Client: The target is holo-[acyl-carrier-protein] synthase from Oceanospirillales: MTQLFADVTGILGIGTDLVQTARIAASLERFGERFARRILCKDELAEWQTHPDPVNYLAKAFAAKEAASKALGTGIAQGVSFHDFRVYRTASGAPAMMLSGGAQLLCEQQGSARMLLSLSDDAGLVQAFAILAACS

The starting minibinder is: EEEEEDISPIASTISQQIKGGTLDIFALIPLILEYTDENADDEAEDDLLNRVVSVAENSDPDELARRIVSLIVNFRRQ

Here is the predicted structure of the unmutated complex.
């Protein structure tokens, strides 16, 4: 059993999102880094700038943050923004998410909780799946 | 802006974009970027996006376009 699930006592919310990478590519072609800045936190943006597959990186971040915002129950609305979520990788390489700002405040109102994340991509699509998990 | 800006042509353009496709959060980002500049503060643009999404939930396309333009004009005055 991994450390990711050892403390989970229940599910408070669930969210999913599916992103066409072609839509990401089109927006990047038109707006460049300005588009990426609307989605990515500063440290994510720095990583994106040197990433070998910037379209895929951004699509995964967008999908992950949309899914997480749905798991919170708000979507990207009601004081919850894309910059309230930071996607990173654990030592094992698994995707994980840290909350801040408005998203963190809403999460803390649920008590002890954390956002779990899973990502998959195939055939020009990226899927994200997020669980707001109650923790002990 | 020192005078009231004529927003009718901008609102008409945005209304046509709304009518021409499904408006979702992904589509709202390019919409905002088209009418703001790259020097805008990240927190201020995040707030603008939040406000635009809130307006989008319950408006017909022409009403939505006018409300979005109003939000953008107010943003530029900052």
């Amino acid at each position: 059993m991994t450390q990711l699930f050892a403390d989970v006592t229940g599910i408070l919310g669930i969210g999913t999102d599916l992103v066409q990478t072609a839509r990401i590519a089109a927006s990047l072609e038109r707006f460049g880094e300005r588009f990426a800045r609307r989605i990515l936190c500063k440290d994510e943006l720095a990583e994106w700038q040197t990433h070998p597959d910037p379209v895929n990186y951004l699509a995964k971040a967008f999908a992950a943050k949309e899914a997480a915002s749905k798991a919170l129950g708000t979507g990207i609305a009601q004081g919850v923004s894309f910059h309230d979520f930071r996607v990173y990788r654990t030592a094992s390489g698994a995707p994980a998410m840290m909350l801040s700002g408005g998203a963190q405040l809403l999460c803390e109102q649920q008590g002890s909780a954390r956002m779990l994340l899973s990502l998959s991509d195939d055939a020009g699509l990226v899927q994200a799946f997020a669980i707001l998990a109650a923790c002990s | 802006e020192e005078e009231e800006e004529d927003i009718s042509p901008i609102a008409s353009t945005i209304s046509q974009q709304i009518k021409g496709g499904t408006l979702d959060i992904f589509a709202l980002i390019p919409l905002i970027l088209e009418y703001t500049d790259e020097n805008a503060d990240d927190e201020a643009e995040d707030d603008l996006l939040n406000r635009v999404v809130s307006v989008a939930e319950n408006s017909d396309p022409d009403e939505l376009a006018r409300r979005i333009v109003s939000l953008i004009v107010n943003f530029r005055r900052q």

Consultant: All structures and binding outcomes here are computational estimates, and none has been measured.

Client: What do L33Y and D37G in the binder do to complex formation?

Consultant: Complex formation is predicted to be disfavoured. L33, on helix 2, nestles against the target's F31, R34, F35 and R38, while loop residue D37 only grazes R34. This design yields no reliable bound structure, so crowding by tyrosine or a loop loosened by glycine remain guesses.

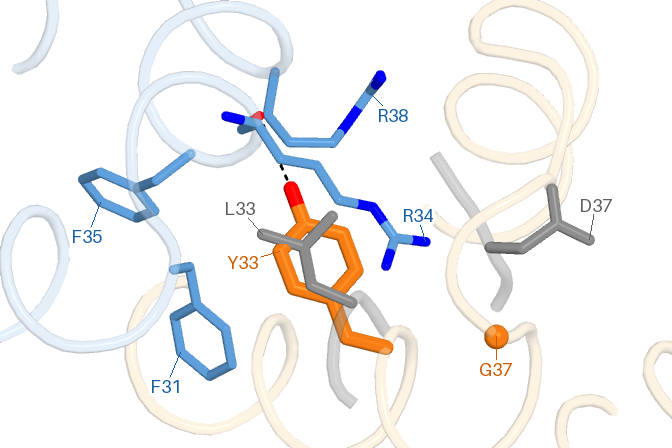
L33Y and D37G near target F31, R34, F35 and R38, with old side chains gray, new ones orange and target residues blue. Only one of the repeated predictions is pictured each time, with dashes for its possible hydrogen bonds; the discussion ignores those that don't recur across predictions.

Client: Is binding diminished with L33Q and E45D?

Consultant: Yes, predicted binding is diminished. Q33 adds a hydrogen bond to the target's R34 backbone but loses F35. On helix 3, D45 keeps the salt bridge to target R38. The lost nonpolar contact may be the cost, though neither replacement is tested alone.

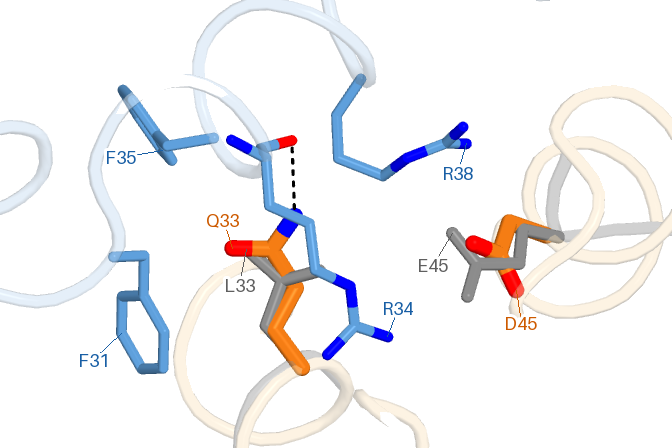
L33Q and E45D beside target F31, R34, F35 and R38.

Client: Are F26H and P30E deleterious to binding?

Consultant: No, they are predicted to be highly advantageous. On helix 2, H26 keeps the phenylalanine's contacts with target R23, I24, F35 and F62, and adds a hydrogen bond to S27. E30 touches target F31 as proline did, but also bonds to S27 and forms a salt bridge with R30. Together they seem to supply polar partners without sacrificing packing. This becomes the running best.

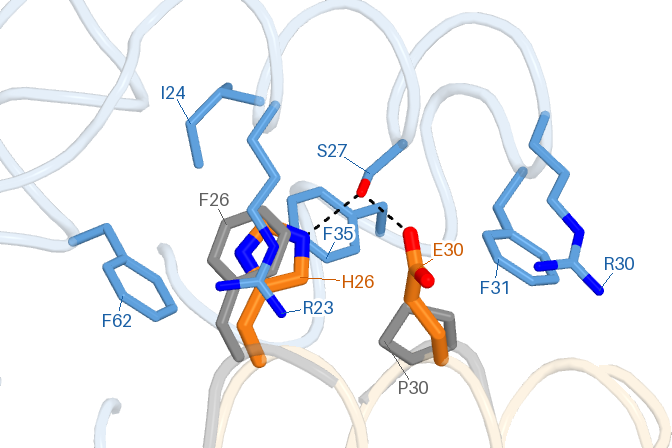
F26H and P30E among target R23, I24, S27, R30, F31, F35 and F62.

Client: Do V53A and E57Q undermine what the running best does well?

Consultant: No, they build on it in the predictions, and both are carried forward. On helix 3, V53 only brushes the target's I76 and A77, whereas A53 settles against A77. E57 has no lasting contact, but Q57 touches A77 and hydrogen-bonds to Q78 and the T74 backbone. The smaller alanine may let the helix sit closer to this target loop.

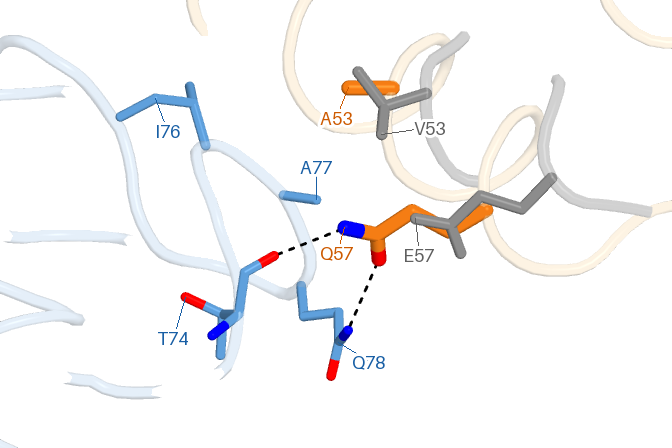
V53A and E57Q facing target T74, I76, A77 and Q78.

Client: Good or bad for binding: D24M, E38N, E45R and Q57V?

Consultant: Very bad, by prediction. In the binder's loops, M24 forfeits a salt bridge to target R23, and N38 loses touch with R34. V57 drops the glutamine's contacts. R45 trades salt bridges to target R34 and R38 for a positive charge near R34. Removing acids and adding a base probably suits this arginine-rich surface poorly.

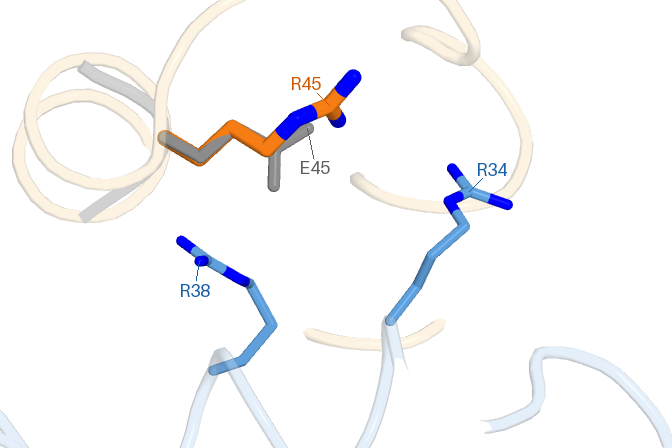
E45R beside target R34 and R38.

Client: How do A27Q, E30Y, E34V and N50Y affect complex formation?

Consultant: It is predicted to be strongly disfavoured. Binder position 27 still only skims target R23, but Y30 and V34 both give up salt bridges to target R30. N50, on helix 3, hydrogen-bonds to the backbone of target Q78, G79 and V80, whereas Y50 merely rests against S81. These polar losses could all contribute.

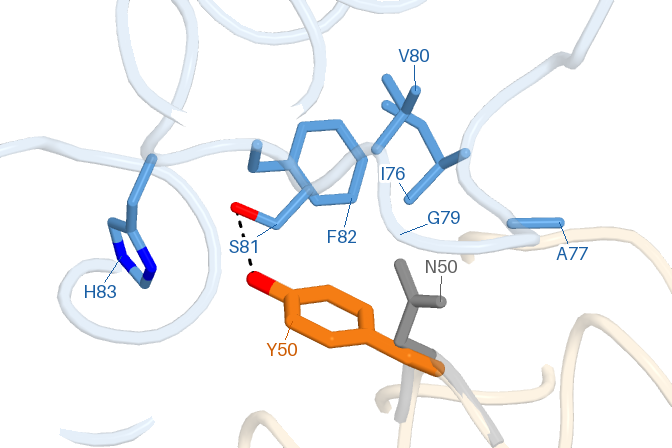
N50Y near target I76, A77 and G79 through H83.

Client: Is binding diminished with E2N, T13I, G20D and E45V?

Consultant: No, predicted binding is enhanced, making this the running best. The helix 1 replacements have no sustained target contact, before or after. V45 still leans on target R38 but loses the salt bridges to R34 and R38, so those appear dispensable. Binder D42 gains packing against target R37 while some other contacts lapse. The contacts do not really explain the gain.

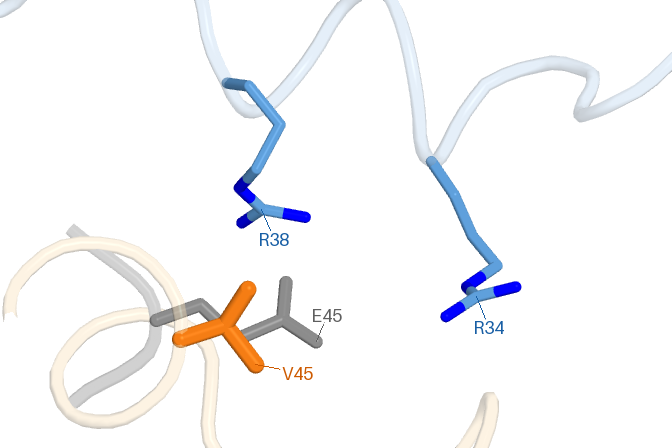
E45V next to target R34 and R38.

Client: Are L33F, D46E, S54T and Q57N deleterious?

Consultant: Yes, they are predicted to be deleterious. F33 keeps the leucine's partners, T54 keeps the serine's bond to the target's Q78 backbone, and E46 retains a salt bridge to R38 while bonding to H83. The shorter N57 loses its hydrogen bonds, and binder T36 loses its backbone bond to target R34. No single cause can be assigned.

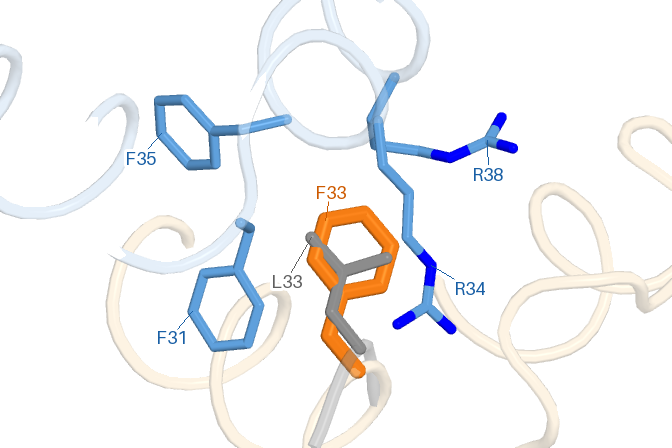
L33F against target F31, R34, F35 and R38.

Client: Do Q16S and S54T undermine the running best?

Consultant: No, the design is predicted to keep pace, and the running best stays. Position 16, on helix 1, makes no regular target contact either way. T54 preserves the hydroxyl and its bond to the target's Q78 backbone, adding some packing without evident benefit.

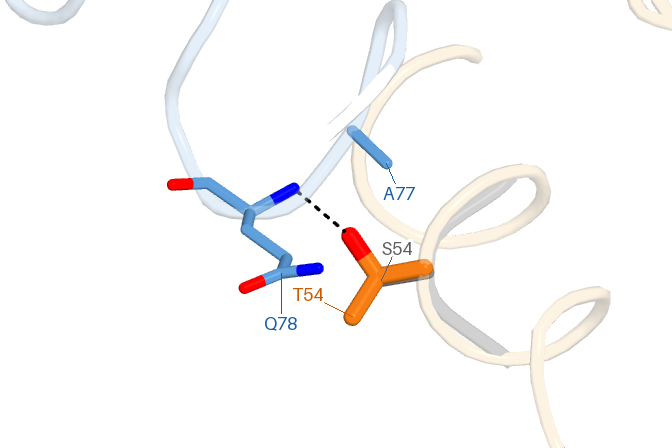
S54T near target A77 and Q78.

Client: Good or bad for binding: A27L and D46E?

Consultant: Bad, the predictions say. L27 hardly reaches target R23, just like alanine. On helix 3, E46 hydrogen-bonds to target S81 and H83 but loses the aspartate's salt bridge to R38. Both designs containing D46E fall behind, hinting that the shorter acid fits better, although that bridge survives in the earlier one.

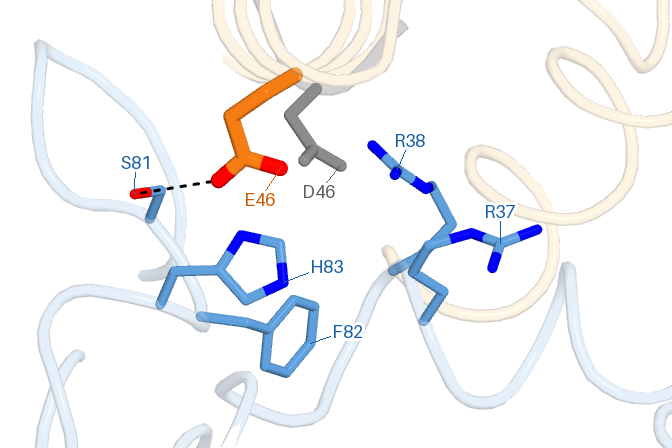
D46E among target R37, R38, S81, F82 and H83.

Client: What is the effect of Y35F, R51E, S54T and Q57A on complex formation?

Consultant: They are predicted to leave it about unchanged. Binder positions 35 and 51 have no persistent target contact, and T54 again bonds to target Q78. A57 loses the glutamine's contacts with target T74, A77 and Q78, so these seem less important than they look, unless the other replacements compensate.

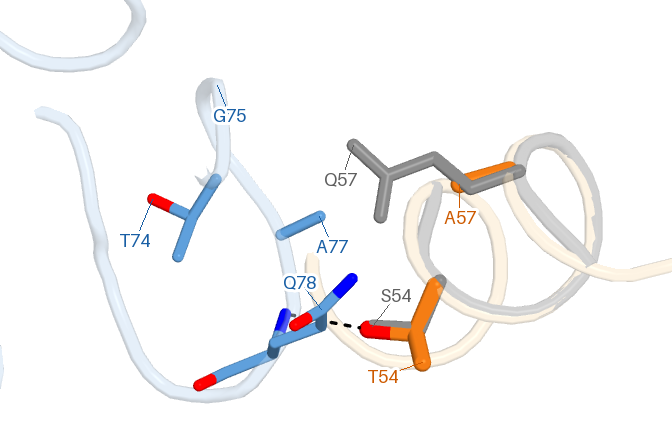
S54T and Q57A facing target T74, G75, A77 and Q78.

Client: Is binding diminished with E30W and L33K?

Consultant: Yes, predicted binding is greatly diminished, and no trustworthy bound arrangement emerges. Tryptophan cannot reproduce the salt bridge from binder E30 to target R30. Lysine would put a positive charge where leucine meets the target's F31, F35, R34 and R38. Both are plausible causes.

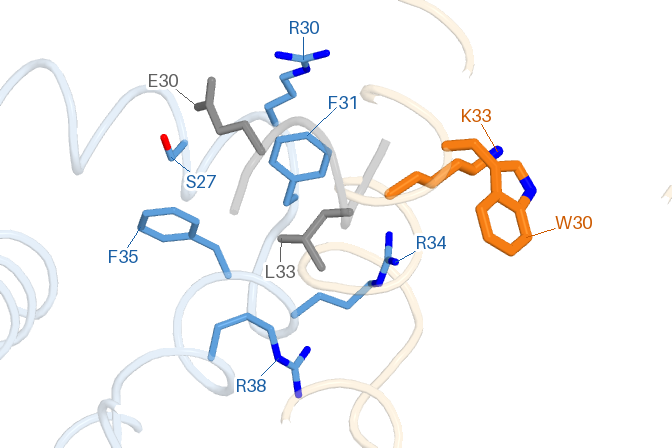
E30W and L33K laid onto the earlier design's pose, with target S27, R30, F31, R34, F35 and R38.

Client: Are L33V and S54F deleterious?

Consultant: No, they are predicted to be roughly neutral. V33 keeps target F31, R34 and R38 but loses F35, which binder E30 now touches. Since Q33 also loses F35, its polarity may matter more than that contact. F54 exchanges a hydrogen bond for packing against target Q78. The running best stands.

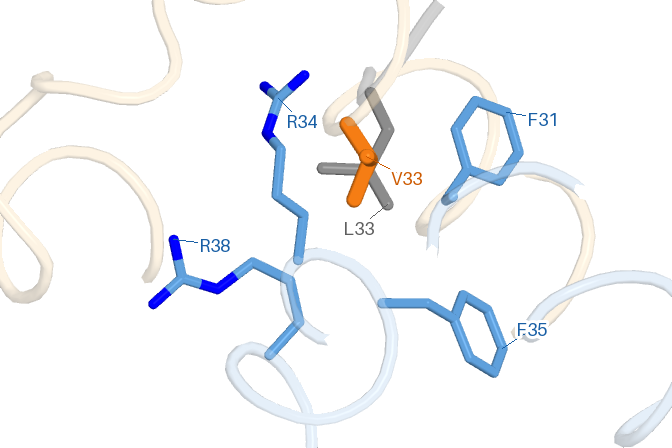
L33V beside target F31, R34, F35 and R38.

Client: Do I29W and E38Y undermine the running best?

Consultant: Yes, they are predicted to undermine it severely. W29, on helix 2, meets the same target residues as isoleucine: F35, R38 and F82. Y38 touches target R34 as glutamate does. Such similar contacts explain little, though tryptophan may be too bulky here, and an acid near the arginines is gone.

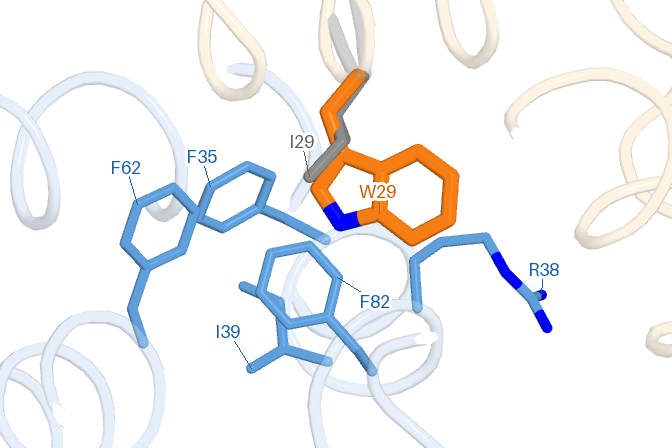
I29W among target F35, R38, I39, F62 and F82.

Client: Good or bad for binding: E30G, E34K, E38L and D42E?

Consultant: The prediction is bad. G30 loses its bonds to target S27 and R30, and K34 turns a salt bridge with R30 into an encounter between like charges. L38 still touches target R34, and E42 keeps the bridges to R37 and R38. Leaving R30 without its acidic partners is the likeliest cost.

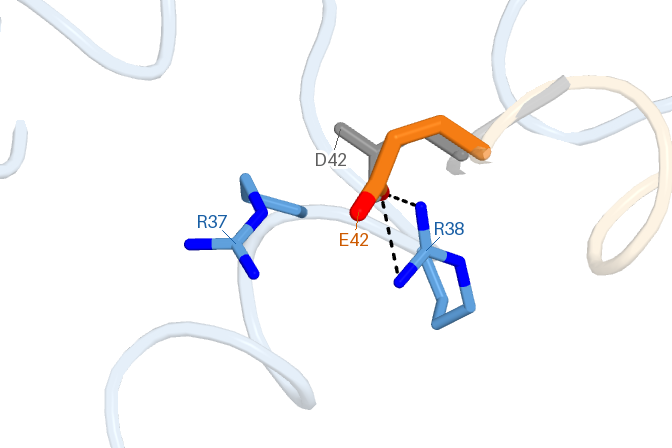
D42E beside target R37 and R38.

Client: How do T36Y and S54Y affect complex formation?

Consultant: It is predicted to be heavily disfavoured. Binder loop residue T36 hydrogen-bonds to target R34 through both backbone and side chain, whereas Y36 only glances off R34 and R37. Y54 loses contact with target Q78. Since phenylalanine is tolerated at 54, the loop replacement is the stronger suspect.

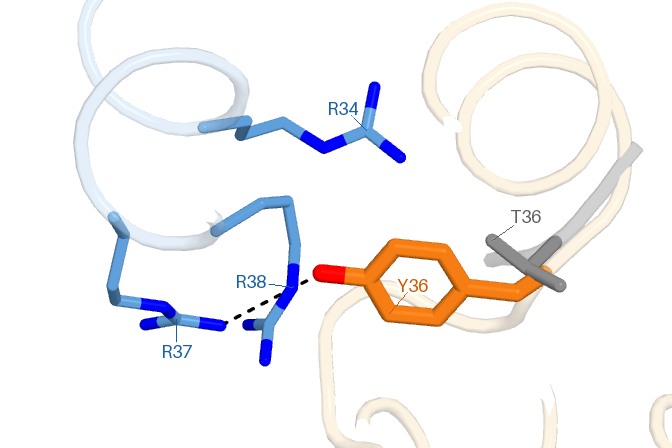
T36Y near target R34, R37 and R38.

Client: Is binding diminished with A27G and E34D?

Consultant: No, predicted binding is about the same. G27, like alanine, scarcely meets target R23. D34 keeps the salt bridge to target R30 and touches F31, suggesting that either acid serves. Neither replacement is carried forward.

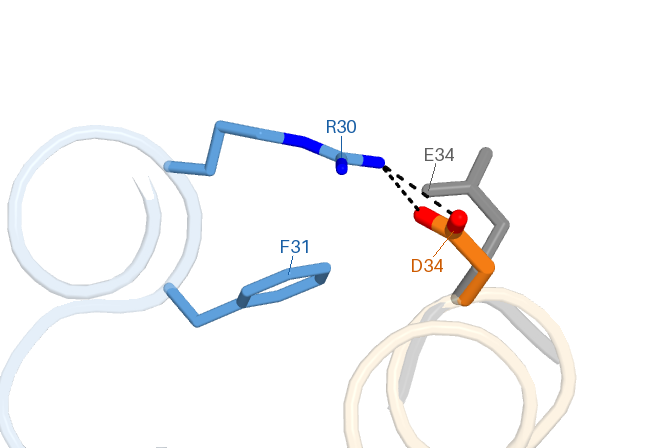
E34D beside target R30 and F31.

Client: Which design is best overall?

Consultant: The one combining E2N, T13I, G20D, F26H, P30E, E45V, V53A and E57Q. It has a confidently modelled interface and far better predicted binding than the start. Its sequence is: ENEEEDISPIASIISQQIKDGTLDIHALIELILEYTDENADDEAVDDLLNRVASVAQNSDPDELARRIVSLIVNFRRQ

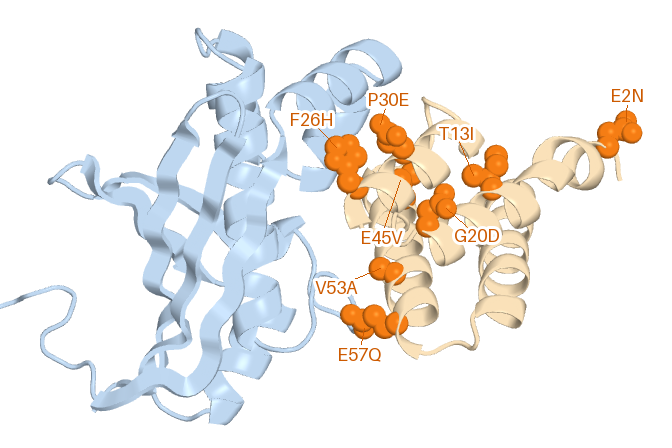
The final complex, with the target pale blue, the binder pale orange and side chains that differ from the start as orange spheres.

Client: What does this target want from a binder?

Consultant: The predictions favour a nonpolar centre edged with acids, though most evidence comes from combined replacements. Binder I25, I29 and L33 cover the target's F31, F35, F62 and F82, with valine tolerated at 33. H26 and E30 together add hydrogen bonds to target S27. Acids at binder 24, 30, 34, 42 and 46 pair with target R23, R30, R37 and R38, while valine suffices at 45. Binder T36 holds target R34, and N50 grips the backbone from Q78 to V80, with a small A53 nearby. Positions 54 and 57 are more forgiving.

The predictions argue against positive charge facing the arginines, large aromatics at binder 29, 30, 33, 36 or 50, polar side chains at 33, and lengthening D46.